User: The target is a helix-turn-helix domain-containing protein from Mycobacteriaceae. Where does this nanobody sit on it?

Target: MVTYERVWDALTTTPAEADELHARSQLLHALTSLVHTRGWSVEEAARHLHLTAVRTELLIAGDINAFSLDELRALDDLTRTPGG

Starting nanobody: QVQLVESGGGSVQAGGSLRLSCAASGNVYIIFIMGWFRQGPGKEREGVASILISTGRTYYTDSVKGRFTISQDNAKNTIYLQMNSLKPEDTAMYFCAGLGVSLNPSSGNPNEVYWGRGTQVTVSS

Here is the predicted structure of the unmutated complex.
């Protein structure tokens, strides 16, 4: 069975564009999963992620179009560092 | 949860035009690509066109380039497929699809594909 990423790979304009979209999706999914499993409120997530409340709400809602790959990488790096 | 509803299908003579619409509802913010696939009688489903929601960048399969145009109206969470110069071989069930981020923390897959139920396009000679 072809994965659904492979279905959309045939419909993207370049391999690099497909790679970026996959990376953004993977990072956002991991971040939203972390917030959910930690049971963080919007205020708690904002503190841990160093974001405004508005930006945190966009992240939790899964608004992938509001975050660049670089921003998602920075947030991911922050969550991988013990003590913040 | 995202729901996709297609409309605009129908019957037309070769050389004619049709415009398909796909309205998305629910948690539409998770969607980063939308597009159209089609499946003709006895054939496998194939990609037709797609659009990246954030940039508006489009892609088309070779057989429709120059004849079909995908577009979006983000205020209405809707994409369109303008189909011109239709040929009998374009006859198919046309499906709207969306690729979104999974918000299910138990999912090992970071993405989910959402499908509409399809709208029939029939092109007669």
């Amino acid at each position: 069975m072809v994965t659904y990423e492979r279905v959309w790979d045939a419909l993207t304009t370049t391999p690099a564009e497909a790679d970026e979209l996959h990376a953004r999706s993977q990072l956002l999914h991991a971040l939203t999963s972390l917030v959910h499993t930690r049971g963080w409120s919007v205020e708690e997530a904002a503190r841990h992620l160093h974001l405004t409340a508005v930006r945190t709400e966009l992240l939790i809602a899964g608004d992938i179009n509001a975050f660049s790959l670089d921003e998602l990488r920075a947030l991911d790096d922050l969550t991988r560092t013990p003590g913040g | 949860q995202v729901q996709l509803v297609e409309s605009g299908g129908g019957s037309v003579q070769a050389g004619g035009s049709l415009r398909l619409s796909c309205a998305a509802s629910g948690n539409v913010y998770i969607i980063f690509i939308m597009g159209w696939f089609r499946q003709g009688p006895g054939k496998e489903r194939e990609g037709v066109a797609s659009i990246l929601i954030s940039t508006g960048r489009t892609y088309y399969t070779d057989s429709v380039k120059g004849r079909f145009t995908i577009s979006q109206d983000n205020a209405k969470n809707t994409i369109y497929l303008q189909m011109n110069s239709l040929k009998p071989e374009d006859t198919a069930m046309y499906f709207c699809a969306g690729l979104g981020v999974s918000l299910n923390p138990s999912s090992g897959n970071p993405n989910e594909v959402y499908w509409g139920r399809g709208t029939q396009v029939t092109v007669s000679s």

Advisor: The site is mostly helical, taking in target Tyr4 to Thr13, Glu17 to His36 and Ile60 to Asn65. Numbering is sequential along each chain, without an antibody scheme. All structures and outcomes here are computed predictions, unconfirmed by experiment.

User: What does p.Tyr59Phe + p.Asn109Ile do to the binder?

Advisor: The modelled interaction stays about as strong, so the starting design remains the incumbent, the design each mutant builds on. In CDR2, Phe59 lies against target Leu11, Thr12 and Thr13 as tyrosine does, suggesting the hydroxyl is dispensable. CDR3 position 109 only grazes the target either way.

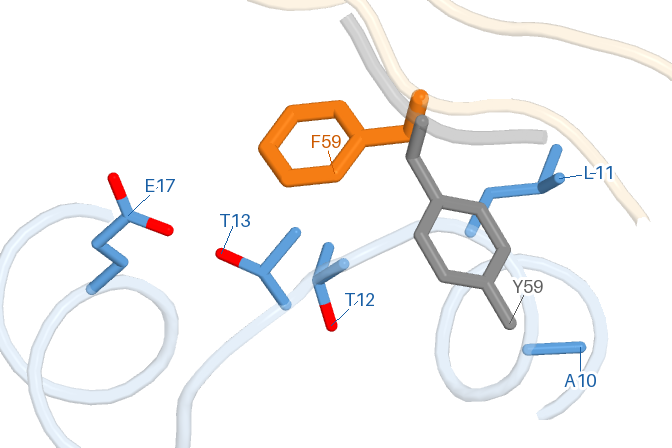
The p.Tyr59Phe mutation, old side chain gray and new orange, with target Leu11, Thr12 and Thr13 in blue. Each close-up shows one of several predicted models, with close polar atoms joined by dashes; only those that persist from model to model count as bonds in the text.

User: And p.Thr58Ile + p.Leu99Phe?

Advisor: Expected affinity hardly moves, and the incumbent stays. CDR2 position 58 loses a marginal touch on target Thr13, while Phe99 in CDR3 meets target Tyr4 and Trp8, as leucine already does.

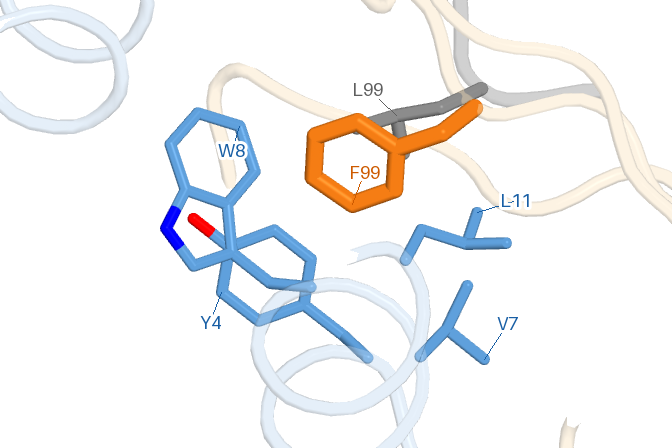
The p.Leu99Phe mutation beside target Tyr4 and Trp8.

User: What about p.Ile31Val + p.Phe32Ser + p.Leu99Phe?

Advisor: This mutant is expected to bind about equally well and is not kept. CDR1 position 31 retains its backbone hydrogen bond to target Asn65. Small Ser32 gives up packing against target Leu21, Ser25 and Ile64, and Phe99 keeps only target Trp8. A new backbone bond between binder Tyr29 and target Ile64 may compensate.

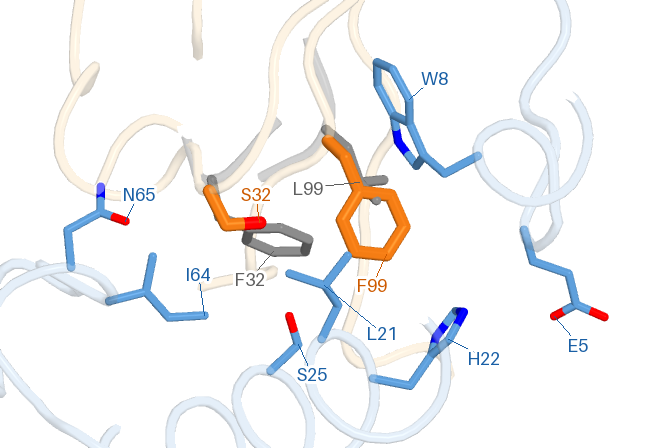
Mutations p.Phe32Ser + p.Leu99Phe among target Trp8, Leu21, Ser25 and Ile64.

User: How does p.Val101Met fare?

Advisor: Predicted affinity is similar, leaving the incumbent in place. This longer CDR3 side chain reaches target Ser25 as well as Leu28, His29 and Ile64, while contacts elsewhere are both gained and lost.

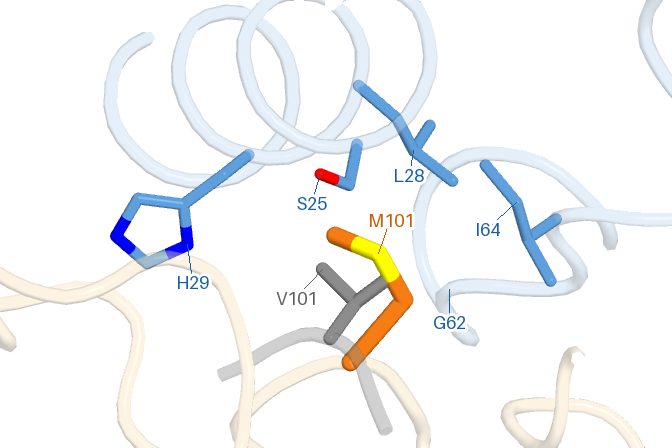
The p.Val101Met mutation with target Ser25, Leu28, His29 and Ile64.

User: And p.Ser54Gly?

Advisor: It is expected to enhance affinity, and this mutant becomes the incumbent. In CDR2, serine rests against target Asn65, whereas glycine hydrogen-bonds to it through the backbone. Removing the side chain plausibly lets the loop adopt a suitable bonding geometry.

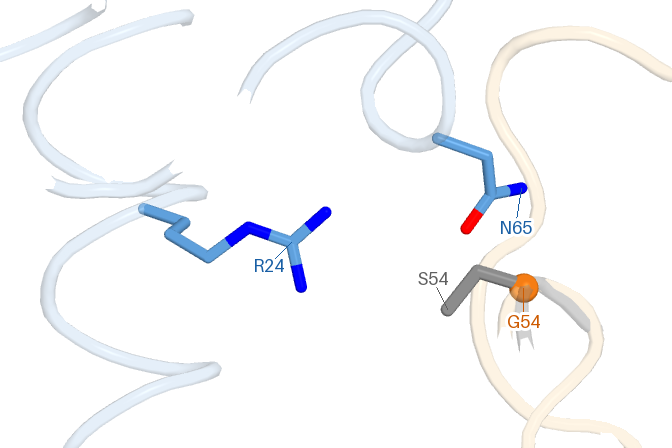
The p.Ser54Gly mutation near target Arg24 and Asn65.

User: What happens with p.Leu103Phe?

Advisor: The modelled interaction gets much weaker, so leucine stays. In CDR3, the ring keeps leucine's contacts with target Thr32 and Ala61 and adds Gly62. Those contacts do not explain the drop, though a rigid, bulky ring may fit poorly here.

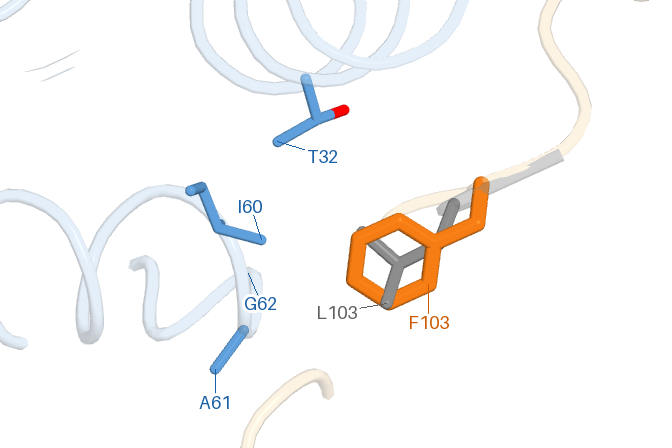
The p.Leu103Phe mutation beside target Thr32, Ala61 and Gly62.

User: And p.Ile30Thr + p.Gly54Ser + p.Val113Thr?

Advisor: Together they leave expected affinity about level, and none is kept. Thr30 in CDR1 still touches target Gly62, while Ser54 forfeits the backbone bond to target Asn65. In CDR3, Thr113 trades target Val7 for Tyr4 and Trp8, and its hydrogen bond to Trp8 may offset that loss.

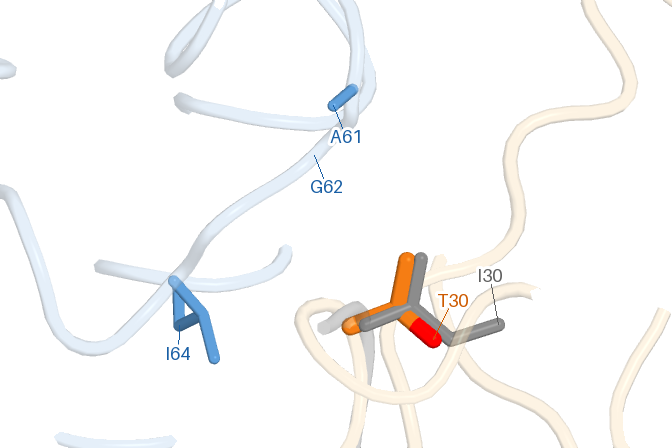
The p.Ile30Thr mutation near target Ala61, Gly62 and Ile64.

User: What about p.Phe32Leu + p.Leu52Val?

Advisor: This mutant is expected to be a stronger binder and takes over as incumbent. Both side chains shrink: Leu32 leaves target Trp8, Leu21 and Ser25 but holds Ile64, and Val52 in CDR2 leaves target Glu17 but holds Leu21. Binder Asn27 and Tyr29 gain hydrogen bonds to the backbone of target Ala61 and Ile64, respectively. Less bulk may let CDR1 settle, although neither mutation can be credited alone.

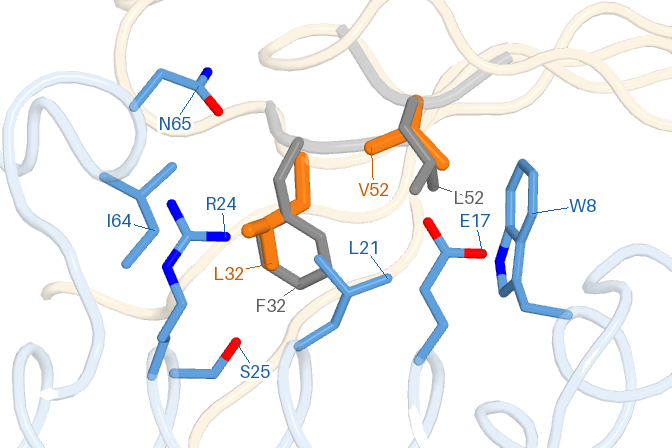
Mutations p.Phe32Leu + p.Leu52Val among target Trp8, Glu17, Leu21 and Ile64.

User: And p.Ile30Arg + p.Leu32Phe + p.Leu103Ile?

Advisor: The combination is expected to reduce affinity and is dropped. Arg30 adds a hydrogen bond to the backbone of target Ala61, Phe32 recovers its broad packing, and Ile103 swaps target Gly62 for Ala61. However, binder Asn27 and Tyr29 lose their hydrogen bonds, which may outweigh the additions.

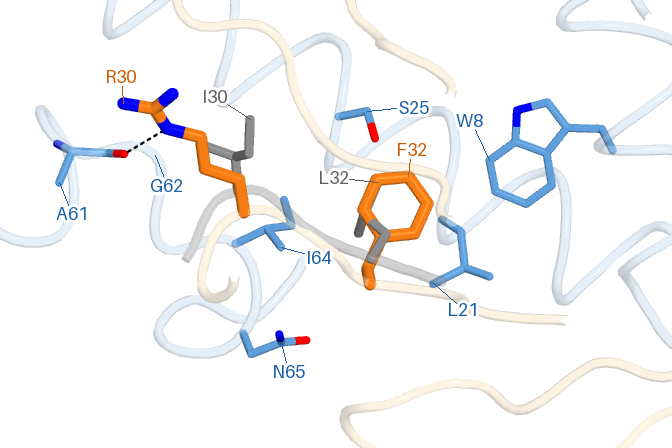
Mutations p.Ile30Arg + p.Leu32Phe with target Trp8, Leu21, Ala61 and Ile64.

User: How about p.Ile30Leu + p.Pro110His?

Advisor: A weaker binder is expected, so the incumbent holds. Leu30 still meets target Gly62. His110 in CDR3 keeps proline's contacts with target Ser25, Gln26 and His29 and hydrogen-bonds to His22 and Ser25. Losing proline's rigidity, or the bond from binder Asn27 to target Ala61, could be the cost.

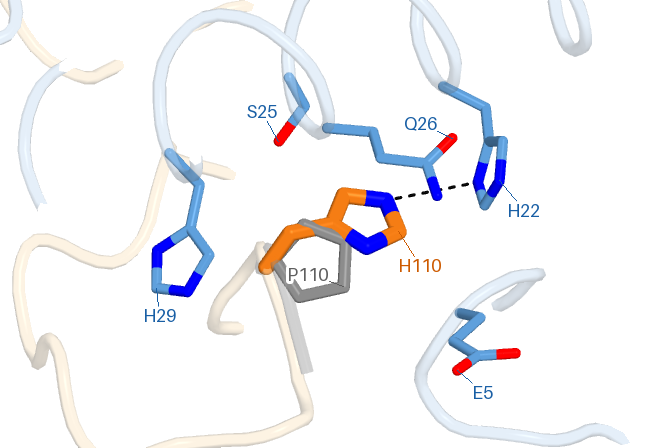
The p.Pro110His mutation beside target His22, Ser25, Gln26 and His29.

User: And p.Tyr29Arg + p.Val52Arg + p.Leu103Ile?

Advisor: The modelled interaction gets stronger, and all three mutations enter the incumbent. Arg52 keeps valine's contact with target Leu21 and adds salt bridges to target Glu17 and Glu20, despite the like charge of target Arg24 nearby. Arg29 stays against target Asp63 but loses the backbone bond to Ile64, and Ile103 retains only target Thr32. The salt bridges are a plausible cause, but no mutant isolates them.

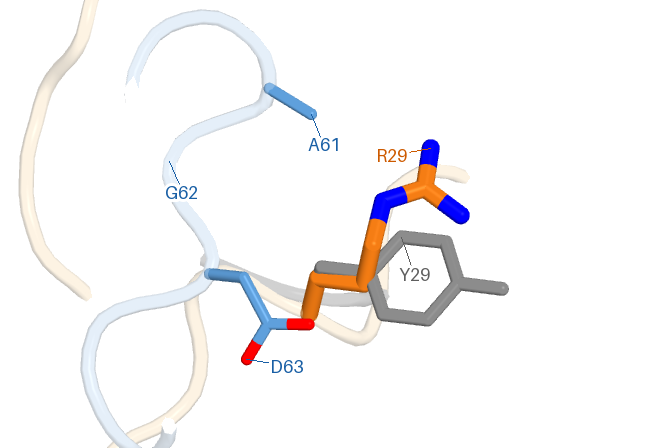
The p.Tyr29Arg mutation near target Ala61, Gly62 and Asp63.

User: What does p.Leu32Phe + p.Ile33Val do?

Advisor: It is expected to reduce affinity and is set aside. Phe32 again spreads onto target Trp8, Leu21 and Ser25, and Val33 in CDR1 preserves the contact with target Leu11. Binder Val101 loses target Ile64 and binder Pro110 loses target Ser25, so the ring may be displacing CDR3.

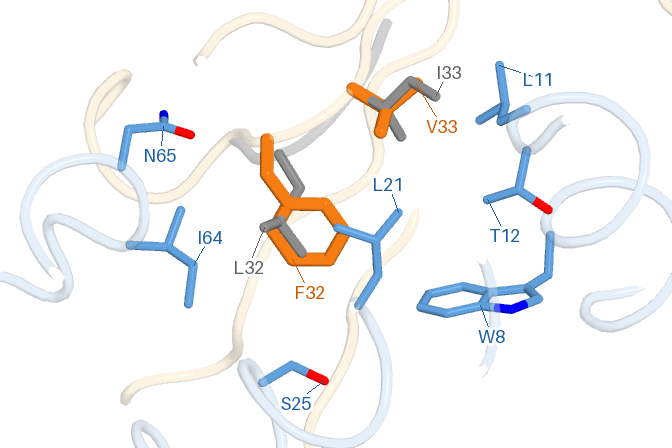
Mutations p.Leu32Phe + p.Ile33Val among target Trp8, Leu11, Leu21 and Ile64.

User: And p.Ile33Ala + p.Pro105Tyr?

Advisor: This mutant is expected to be a weaker binder, and the incumbent stands. Short Ala33 scarcely reaches target Leu11. Tyr105 in CDR3 touches target Ser33 and His36 as proline does, but binder Ile103 slips off target Thr32. Lost hydrophobic packing or a looser loop could be responsible.

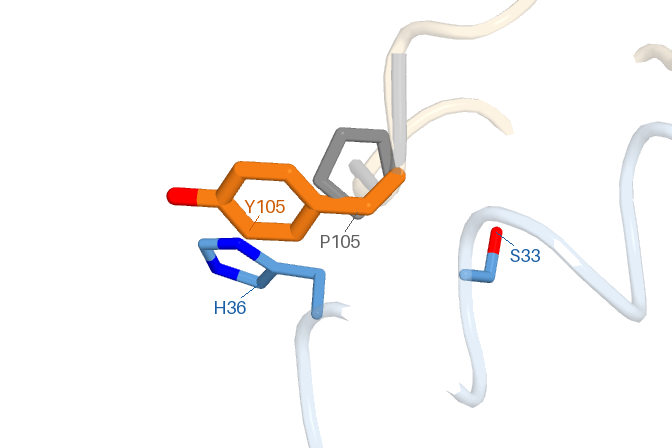
The p.Pro105Tyr mutation beside target Ser33 and His36.

User: What about p.Ile103Tyr?

Advisor: It is expected to reduce affinity sharply, so isoleucine stays. Tyrosine gains a hydrogen bond to the backbone of target Ile60 but abandons target Thr32. Taken with the phenylalanine result, this suggests that the spot suits aliphatic side chains better than aromatic rings.

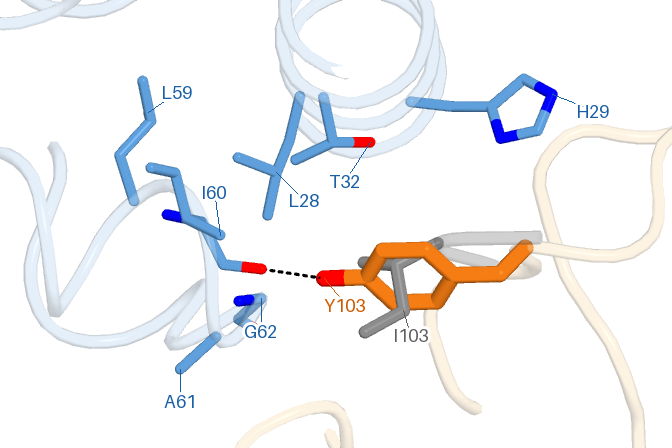
The p.Ile103Tyr mutation with target Thr32, Ile60 and Ala61.

User: And p.Ile31Met + p.Leu32Met + p.Ile103Tyr?

Advisor: The modelled interaction gets far weaker, and nothing is carried forward. Met31 keeps the backbone bond to target Asn65, and Met32 adds target Leu21 and Ser25. Tyr103 exchanges target Thr32 for Ala61, while binder Pro105 and Pro110 lose some packing. Tyrosine probably explains much of the drop, given its effect alone.

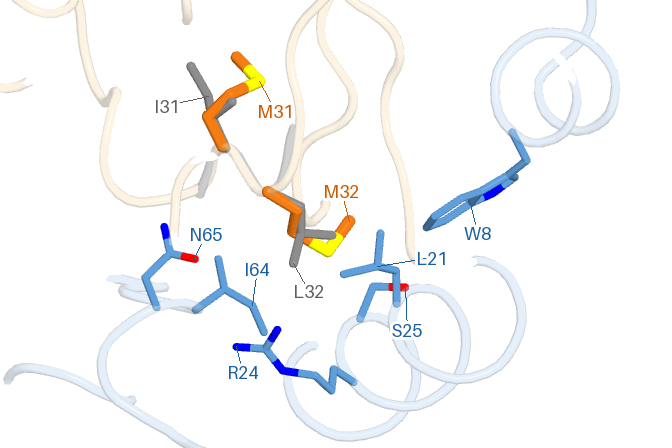
Mutations p.Ile31Met + p.Leu32Met near target Leu21, Ser25, Ile64 and Asn65.

User: How does p.Ile103Leu + p.Asn111Val fare?

Advisor: It is expected to be a weaker binder and is not kept. Leu103 adds target Gly62 to Thr32. In CDR3, Asn111 hydrogen-bonds to target Tyr4 and Ser25 and nestles against Tyr4 and Trp8, whereas valine merely brushes Ser25. That loss seems the likelier cause.

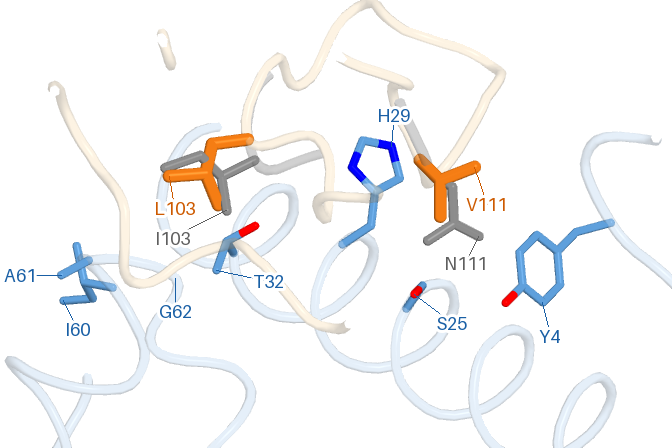
Mutations p.Ile103Leu + p.Asn111Val with target Tyr4, Ser25, Thr32 and Gly62.

User: And p.Leu32Phe + p.Ser102Asn + p.Asn111Gln?

Advisor: These mutations are expected to reduce affinity, leaving the incumbent unchanged. Asn102 in CDR3 preserves the backbone bond to target His29. The longer Gln111 bonds to target His22 and Ser25 but leaves Tyr4 and Trp8. Phe32 adds target Leu21, Arg24 and Ser25, as binder Val101 again loses target Ile64. Their separate effects are unresolved.

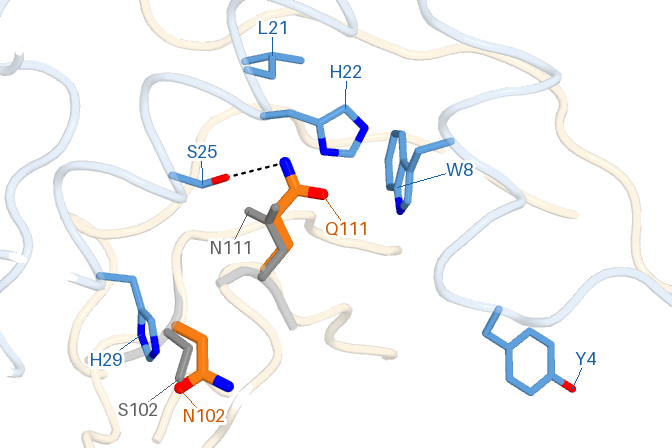
Mutations p.Ser102Asn + p.Asn111Gln among target Tyr4, His22, Ser25 and His29.

User: What about p.Asn111Leu?

Advisor: The modelled interaction gets weaker, so asparagine stays. Leucine, similar in size, lies against target Trp8, His22 and Ser25 but cannot supply the hydrogen bonds to target Tyr4 and Ser25. This single mutation suggests that packing cannot replace those polar links.

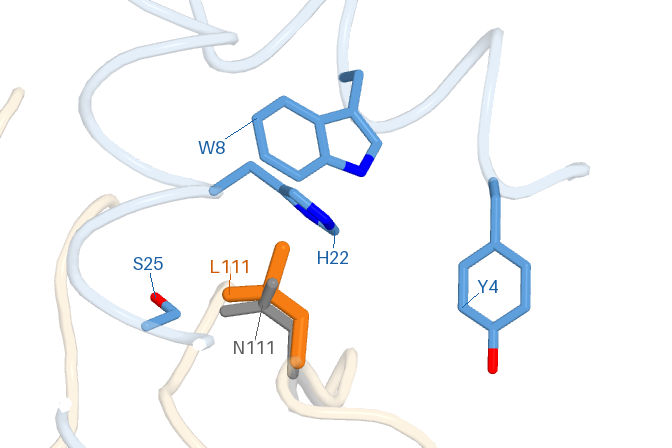
The p.Asn111Leu mutation beside target Tyr4, Trp8, His22 and Ser25.

User: Which design is best overall?

Advisor: The incumbent, carrying p.Tyr29Arg + p.Phe32Leu + p.Leu52Arg + p.Ser54Gly + p.Leu103Ile, is expected to be a much stronger binder than the starting nanobody, and its interface is predicted with confidence.

Final nanobody: QVQLVESGGGSVQAGGSLRLSCAASGNVRIILIMGWFRQGPGKEREGVASIRIGTGRTYYTDSVKGRFTISQDNAKNTIYLQMNSLKPEDTAMYFCAGLGVSINPSSGNPNEVYWGRGTQVTVSS

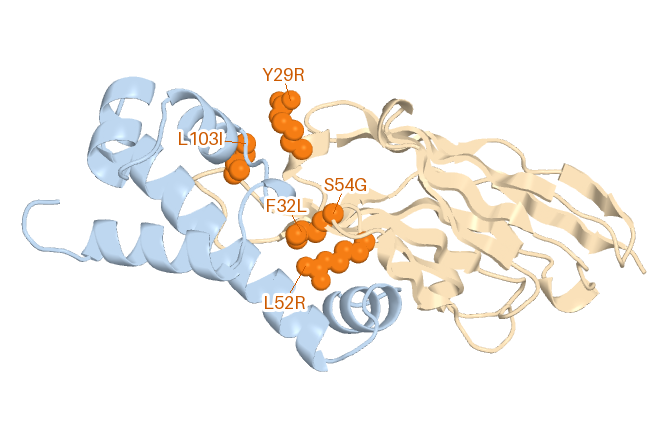
The whole final complex, target pale blue and binder pale orange, with side chains that differ from the start as orange spheres.

User: What does this target want from a binder?

Advisor: The predictions favor hydrophobic cover for target Val7, Trp8 and Leu11, supplied by binder Ile33, Phe37 and Leu99. In CDR2, they favor glycine at 54 and, less certainly, arginine at 52, which joins binder Arg57 in facing the target's acidic patch around Glu17. In CDR1, they favor a mid-sized leucine at 32 against target Ile64, with hydrogen bonds to target Ala61 and Asn65 nearby. In CDR3, they favor leucine or isoleucine at 103 against target Thr32, backbone bonds to target His29, and asparagine at 111 bridging target Tyr4 and Ser25.

They argue most clearly against aromatic rings at binder position 103 and hydrophobic replacements for binder Asn111. Restoring binder Phe32, shrinking Ile33, or replacing Pro105 or Pro110 also looks unfavorable, though that evidence comes only from combined mutations. On this surface, a side chain that touches more of the target often brings no gain in predicted affinity.